Side-chain changes in a minibinder against a homing endonuclease

The target was a homing endonuclease, or possibly one domain of it: MLTQKELKSLLSYNADSGVFKWLVNKSISVKKGDVAGRKNKSNHITIMINGVRYQASHLAWLYVKGEMPSKAIDHINGIRSDNRIVNLREATLSQNAMNRIKAANNTSGYKGVSFHKQSGKWQASIKIDGKQKYLGLFSSPRQAHNAYVNAAKVIFGEFSRFC

The starting design was a 92-residue minibinder: ELDIDSVLDFDEDDIVNIQIVDFEKKLMAIMVVLEKDDSVSTFLFTKDKDDDTFTHIYVAVSKNGKQLFRKLTKKEAKKIYKKLMKAAEKFQ

Folding the sequences together gives this model.
Amino acid sequence: MLTQKELKSLLSYNADSGVFKWLVNKSISVKKGDVAGRKNKSNHITIMINGVRYQASHLAWLYVKGEMPSKAIDHINGIRSDNRIVNLREATLSQNAMNRIKAANNTSGYKGVSFHKQSGKWQASIKIDGKQKYLGLFSSPRQAHNAYVNAAKVIFGEFSRFC
Amino acid sequence: ELDIDSVLDFDEDDIVNIQIVDFEKKLMAIMVVLEKDDSVSTFLFTKDKDDDTFTHIYVAVSKNGKQLFRKLTKKEAKKIYKKLMKAAEKFQ
Repeated sequence: MLTQKELKSLLSYNADSGVFKWLVNKSISVKKGDVAGRKNKSNHITIMINGVRYQASHLAWLYVKGEMPSKAIDHINGIRSDNRIVNLREATLSQNAMNRIKAANNTSGYKGVSFHKQSGKWQASIKIDGKQKYLGLFSSPRQAHNAYVNAAKVIFGEFSRFC
Repeated sequence: ELDIDSVLDFDEDDIVNIQIVDFEKKLMAIMVVLEKDDSVSTFLFTKDKDDDTFTHIYVAVSKNGKQLFRKLTKKEAKKIYKKLMKAAEKFQ
């Protein structure tokens, strides 16, 4: 679980701009002082930390508030790349209720799927040789389940080749 | 009616996970998982131990309740191999 302390050791956050910058060299392409994150197709900024892709809005919340949001984060002005803390709010009860309706199918009906609070996404995993294997974080529980099904198909298809 | 060519022309931003999978110490594989709007695609890249290239690639696609699963041809595998390896360097 990513902590505020760990986050602050890796990234600096400017509340006036909403921008994260790296405090460390992470890879060949990620250097200290670089602006962290990339815009995805949905115009959200995401940042990869220790193999997990986080929404920058959730990281801003953790950075400023000391804990991850307990609900989805809304961008008040509608600009999903604007992660100034003053532009972020937790989803309303109506939005939370709608999310819970979707999630109810996942507590009992979807193998390998769980909600990942820190990213605000749905985690998929599959058990191979007695060990859980991480498959990724997805925008919906159905997408996470699709990843589980896909993994089962490609793994068992390849595995049967050695029978 | 899933179009494999559109799946092969993926955006690096669509990648949600890349990992090495080791099956009973006999097979080294790379699993790449993509998410697009309403679909999830999964590639499993394997090689024989004496081979420098991943020549066995399986793909599974799930979209709107429909599923596709098959092995890629050698041409298809070559088409995406460099793109995948470049993306893997940036994914970490």

All structures and outcomes here were predicted by computation, and none was measured in an assay.

The first step, Leu27His/Ser62Ile/Phe69Tyr, raised predicted affinity. Ile62, on the binder's fourth strand, traded serine's hydrogen bond to the target's Asn150 for broader packing against its helical Asn146, Val149 and Asn150. On the fifth strand, Tyr69 kept the ring's contacts and added hydrogen bonds to the target backbone at Lys153 and Glu158. His27 stayed against target Phe162 but left Glu158. The added packing and hydroxyl plausibly helped, though no swap was tested alone. All three were kept.

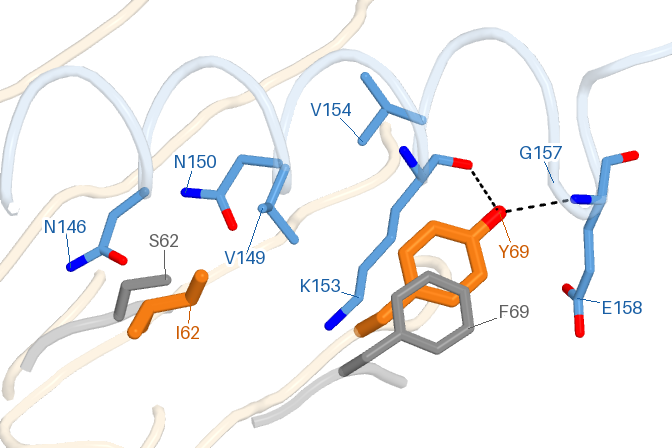
Phe69Tyr and Ser62Ile beside target Asn146, Val149, Asn150, Lys153 and Glu158, with old side chains gray, new ones orange and target residues blue. Here and below, any dashes link polar atoms that lie close in one sampled model; the text counts only contacts that most of the models share.

With Val21Ile/Asp48Lys, predicted affinity was higher again. Val21, on the first strand, had made no lasting contact, whereas the longer isoleucine reached the target's Ile128, a good hydrophobic match. Position 48 had no steady partner before or after, though its charge reversal may have mattered. Both swaps were carried forward.

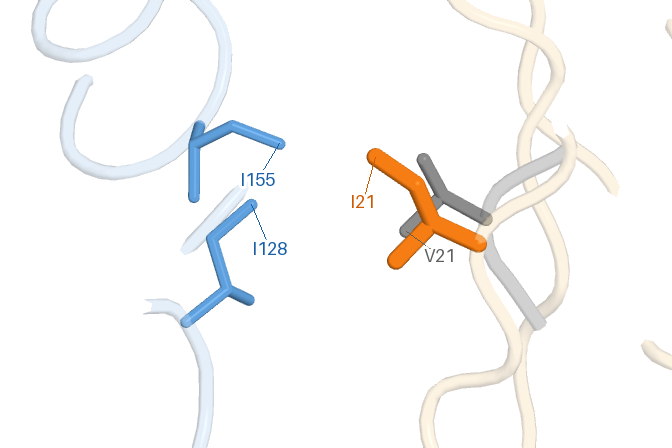
Val21Ile beside target Ile128 and Ile155.

Asn17Trp/Met31Asp/Ser41Gln/Val59His was predicted to bind far worse than the best design so far, and gave no reliable pose. The binder's Met31 had lain against target Leu135, Ala151 and Ile155, a nonpolar patch where a carboxylate would probably be costly to bury. Trp17 also replaced a small amide bonded to the backbone of target Tyr134. The swaps were discarded.

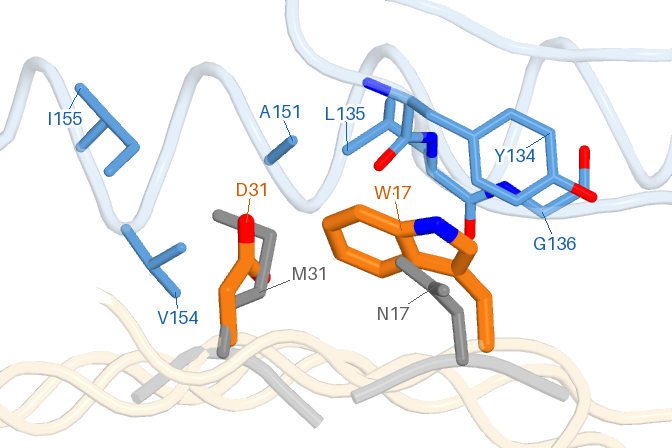
Asn17Trp and Met31Asp laid onto the earlier pose, near target Tyr134, Leu135, Ala151 and Ile155.

Predicted affinity fell sharply with Glu24Arg/Tyr58Pro/Ile62Val/Gln67Val, and the binder shifted. Val62 no longer reached target Asn146 or Val149, and Val67 could not reproduce glutamine's hydrogen bond to target Lys153. Proline removed the ring that had rested on target Glu158 and Phe159 and, lacking a backbone NH, may have disturbed the fourth strand. None was kept.

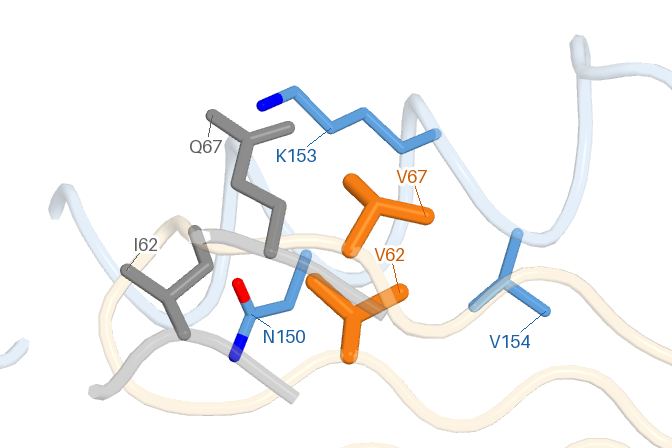
Ile62Val and Gln67Val near target Asn150, Lys153 and Val154, with the old binder laid onto the new pose.

His27Ile/Ser39Leu also gave much lower predicted affinity and was dropped. In the best design so far, His27 lay against target Phe159 and Cys163; isoleucine retained only Phe159. Leu39 lost serine's main-chain hydrogen bond to target Gln143 as the pose moved. Since leucine has the same backbone groups, that loss probably reflected the displacement.

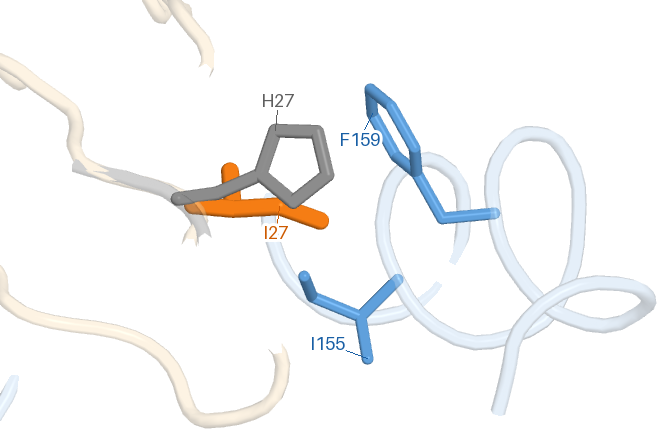
His27Ile near target Ile155 and Phe159, with the old binder laid onto the new pose.

The next step, Glu35Leu/Val61Ser, was predicted to bind much worse and was set aside. Glu35, on the second strand, had packed against target Phe138 and hydrogen-bonded to both the backbone and side chain of the loop residue Ser139. Leucine could not form those bonds and found no steady partner in the shifted pose. Position 61 only grazed the target either way, making the lost carboxylate the likelier cause.

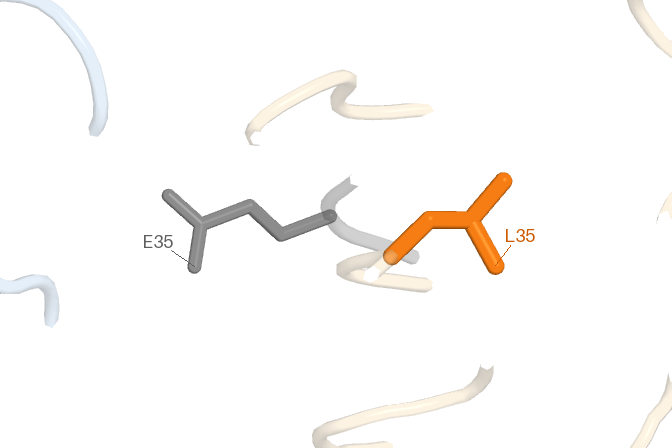
Glu35Leu, with the old binder laid onto the new pose and no target residue close enough to be drawn.

For Glu35Asn/Ala60Arg/Ile62Leu/Tyr69Lys, predicted affinity was far lower, and no dependable pose emerged. The binder's Ala60 had sat against target Asn150 and Lys153, where arginine would bring bulk and a like charge. Lys69 gave up the tyrosine hydroxyl, and Asn35 may have been too short to reach target Ser139. The set was rejected.

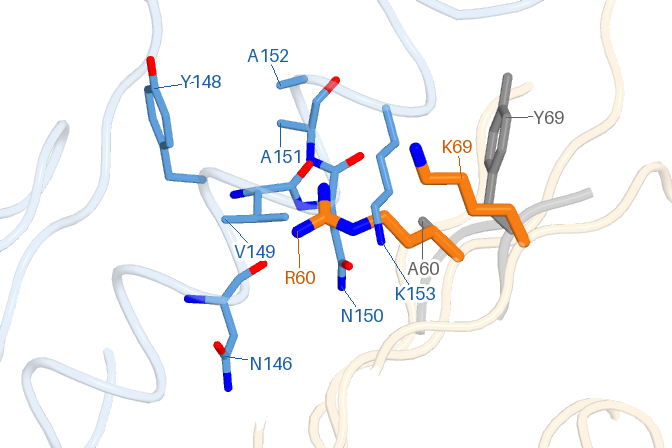
Tyr69Lys and Ala60Arg laid onto the earlier pose, near target Val149, Asn150 and Lys153.

Val40Leu/Thr42Gln/Ile62Leu/Lys71Arg was likewise predicted to bind far worse, with no convincing placement, and was not retained. On the third strand, Val40 had fitted against target Gln143, Asn146 and Ala147, and Thr42 against Asn150. Both are compact, beta-branched residues suited to strands, so longer replacements may have crowded the target's helix.

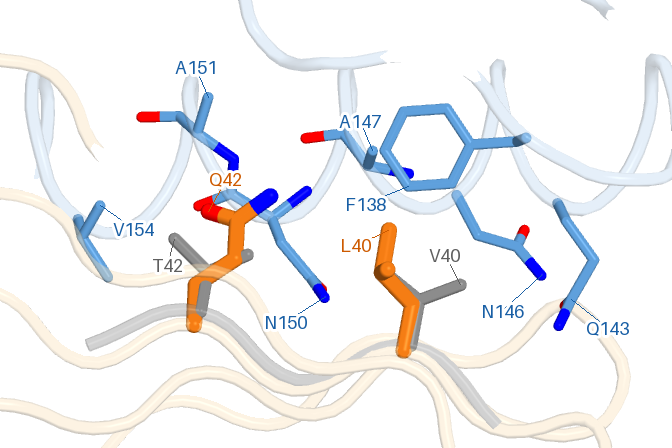
Val40Leu and Thr42Gln laid onto the earlier pose, near target Gln143, Asn146, Ala147 and Asn150.

A large drop in predicted affinity followed Asn17Asp/Leu44Val, which was discarded. Asp17 still touched target Tyr134 and Leu135 but lost the backbone hydrogen bond. Leu44, on the third strand, had spanned target Val154, Ile155 and Phe159; the shorter valine missed Ile155, and the binder's His27 also left Phe159 and Cys163. A less well filled hydrophobic patch and a new charge at 17 could each have contributed.

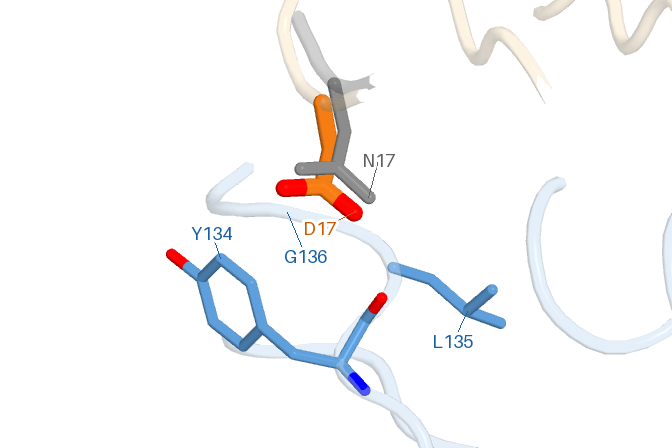
Asn17Asp beside target Tyr134, Leu135 and Gly136.

Phe23Trp/Ser41Asp/Tyr58Trp/Tyr69Arg lowered predicted affinity and was not adopted. Trp23 extended beyond target Phe159 to Ile128, Phe156, Ser160 and Cys163, while Trp58 exchanged Phe159 for Phe162. Arg69 formed a salt bridge with target Glu158, but lost tyrosine's backbone hydrogen bonds and approached the like-charged Lys153. The wider packing apparently did not offset the other changes.

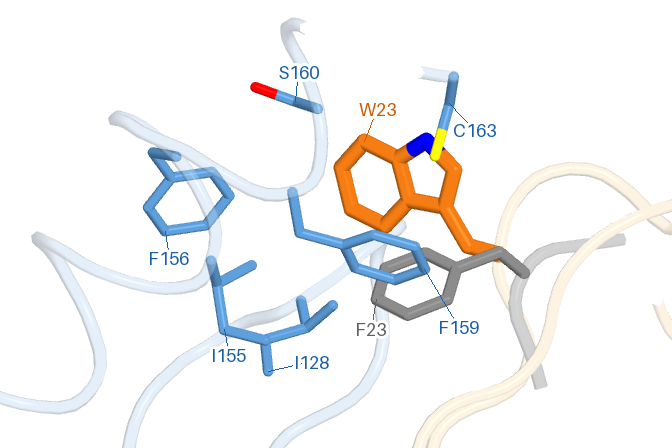
Phe23Trp near target Ile128, Phe156, Phe159 and Cys163, with the old binder laid onto the new pose.

Predicted affinity was far lower for Phe23Asn/Ala60Glu/Ile62Phe/Tyr69Lys, which yielded no trustworthy pose. Asn23 removed an aromatic partner of target Phe159, and Lys69 again removed the hydroxyl. Glu60 might have paired with target Lys153, but it and Phe62 added bulk where the binder already lay close to target Asn150. These swaps were abandoned.

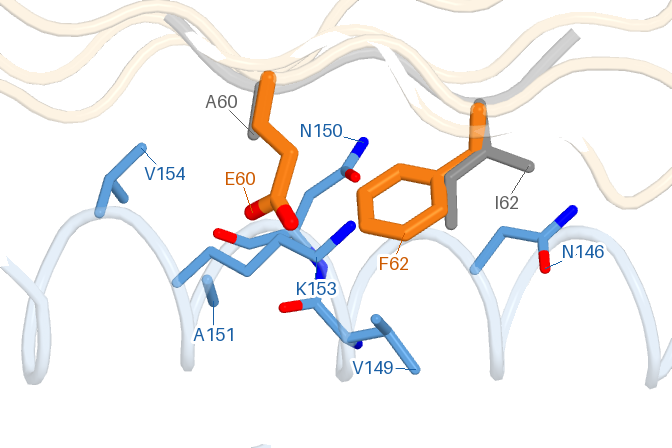
Ala60Glu and Ile62Phe laid onto the earlier pose, near target Asn146, Val149, Asn150 and Lys153.

Asn17Gly/His27Gly/Ala60Gly/Tyr69Phe was predicted to bind much worse and was also dropped. Gly17 and Gly27 lost nearly all contact, and Gly60 kept its backbone bond to target Asn150 but lost alanine's packing. Phe69 still covered target Lys153 and Val154, without the hydroxyl's hydrogen bonds. Three glycines may also have loosened the binder's sheet.

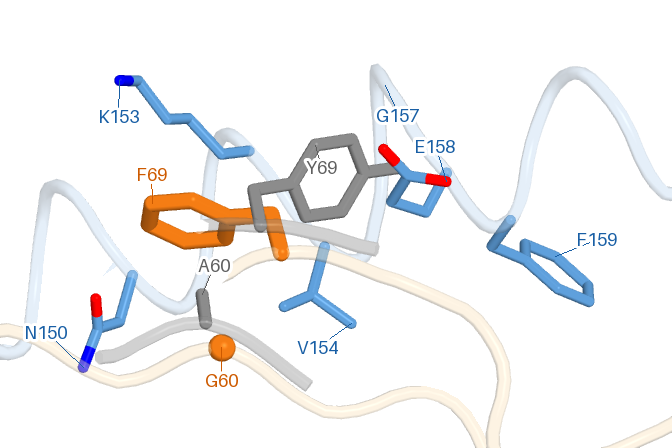
Tyr69Phe and Ala60Gly beside target Asn150, Lys153, Val154 and Glu158.

With Val33Trp/Val40His/Leu44Met/Tyr69Gln, predicted affinity fell steeply and the pose was uncertain. The binder's Val33 had touched target Phe138, and Val40 the nearby helix, so two rings in their place may not have fitted. Met44 and Gln69 also altered residues that had packed on target Val154. Nothing was carried forward.

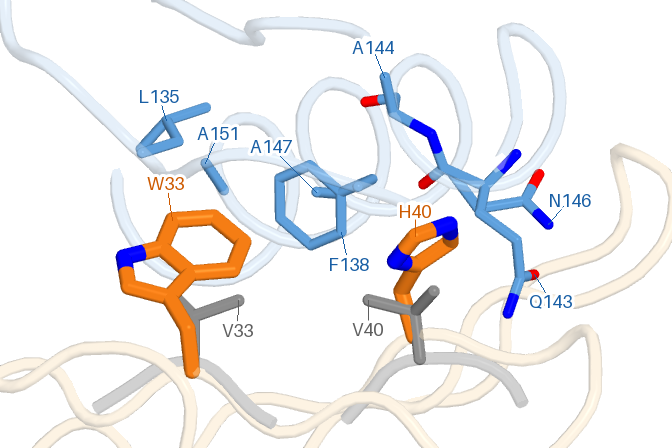
Val40His and Val33Trp laid onto the earlier pose, near target Leu135, Phe138, Gln143 and Ala147.

Ala60Gln/Val61Asn was predicted to bind far worse, again without a reliable pose, and was rejected. Val61 had scarcely met the target, whereas Ala60 sat directly on its helix. Together with the arginine, glutamate and glycine variants, this suggested room for a methyl group and little more, although Asn61 could also have weakened the strand.

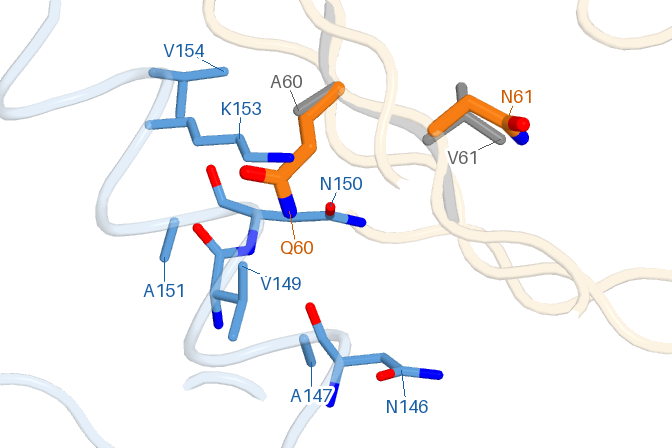
Ala60Gln and Val61Asn laid onto the earlier pose, near target Asn150, Lys153 and Val154.

Ser39Gln/Leu44Phe gave lower predicted affinity and was not kept. Gln39 lost the backbone hydrogen bond to target Gln143. Phe44 held target Val154 and Ile155 but lost Phe159, as did the binder's Tyr58. Given the valine and methionine variants, shape seemed to matter at 44 as well as hydrophobicity.

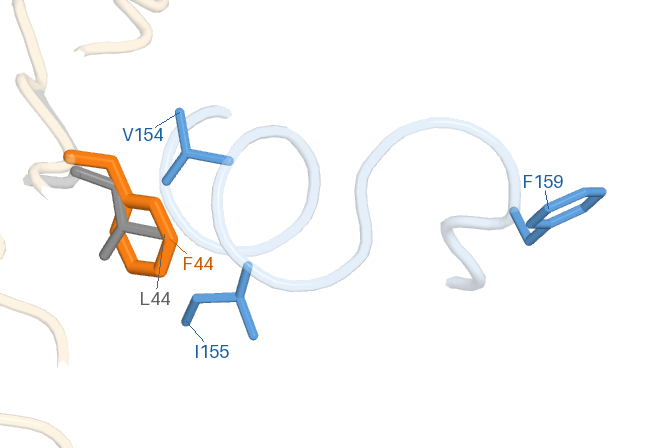
Leu44Phe beside target Val154, Ile155 and Phe159.

Predicted affinity was much lower with His27Tyr/Ser41Lys, which was discarded. Tyr27 kept target Phe159 and exchanged Cys163 for Phe162, while position 41 still only brushed Asn150. Elsewhere, the binder's Tyr69 lost its bond to the backbone of target Lys153. These modest changes did not clearly explain so large a drop.

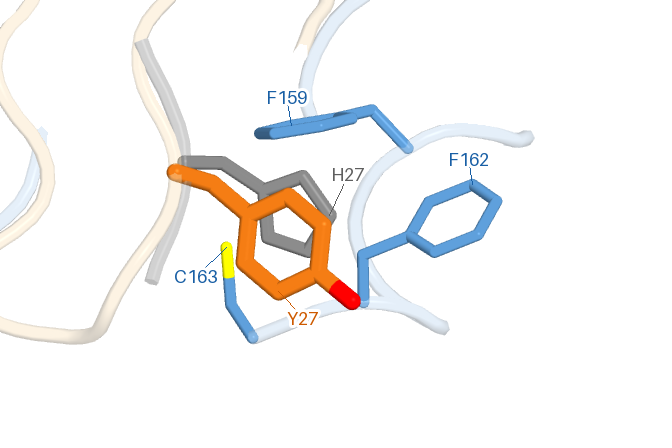
His27Tyr beside target Phe159, Phe162 and Cys163.

Asn17Asp/Glu35Arg was predicted to bind far worse and was set aside. The binder shifted, neither new residue held a steady contact, and its Val16 left target Phe138. Arginine donates hydrogen bonds where glutamate accepts them, so it probably suited the target's Ser139 loop poorly. Asp17 had featured in an earlier decline, however, and may have shared the blame.

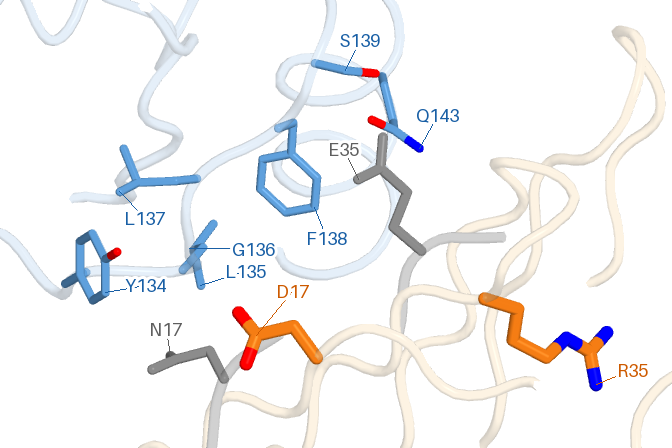
Glu35Arg and Asn17Asp near target Tyr134, Leu135, Phe138 and Ser139.

For Val33Asn/Phe45Leu/Val61Ala/Lys86Glu, predicted affinity was higher than for the best design so far. Asn33 exchanged valine's packing on target Phe138 for a hydrogen bond to the backbone of Leu135, an apt use of a small amide beside a strand. The binder's Asn17 lost its bond to target Tyr134, suggesting that it was dispensable. Ala61 barely met the target, and positions 45 and 86 had no steady contact, but indirect effects could not be excluded. All four swaps were kept.

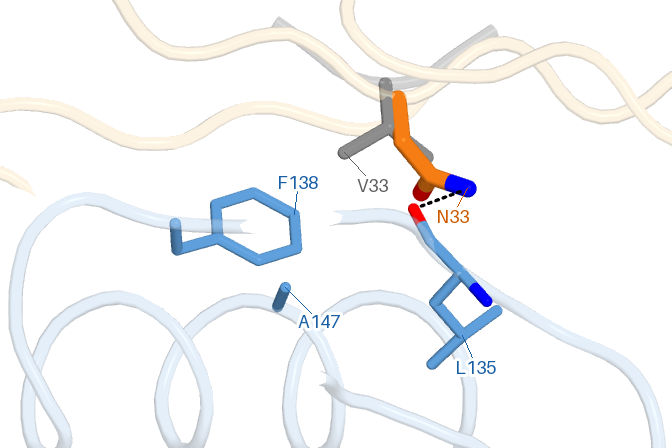
Val33Asn beside target Leu135, Phe138 and Ala147.

That variant was the best overall, with a confidently modelled interface and far higher predicted affinity than the start: ELDIDSVLDFDEDDIVNIQIIDFEKKHMAIMVNLEKDDSVSTFLLTKKKDDDTFTHIYVAAIKNGKQLYRKLTKKEAKKIYKKLMEAAEKFQ

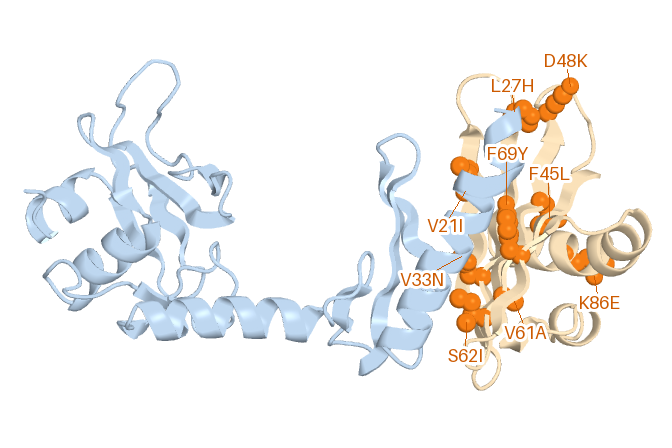
The final complex, with the target pale blue, the binder pale orange and side chains that differ from the start as orange spheres.

The predictions favored a binder sheet lying closely along the target's helix from Gln143 to Val154. Facing it, compact binder residues fared best: Ser39, Val40, Thr42 and Ala60, with Ile62 covering target Val149. Farther along, the target's Val154, Ile155 and Phe159 were best served by Leu44, with the rings of Phe23, His27 and Tyr58 around Phe159. Binder Ile21 and Met31 supplied hydrophobic partners for target Ile128 and Leu135.

Polar groups were favored where they had specific partners: binder Glu35 at target Ser139, Gln19 and Asn33 at the backbone of Tyr134 and Leu135, Gln67 at Lys153, and the Tyr69 hydroxyl at the backbone of Lys153 and Glu158. Because the swaps came in groups, these preferences remained inferences. The predictions argued against added bulk at binder positions 33, 40, 42 and 60, charge at 31, glycine or proline in the contacting strands, and replacing Glu35, Leu44, Ile62 or Tyr69, even with close relatives.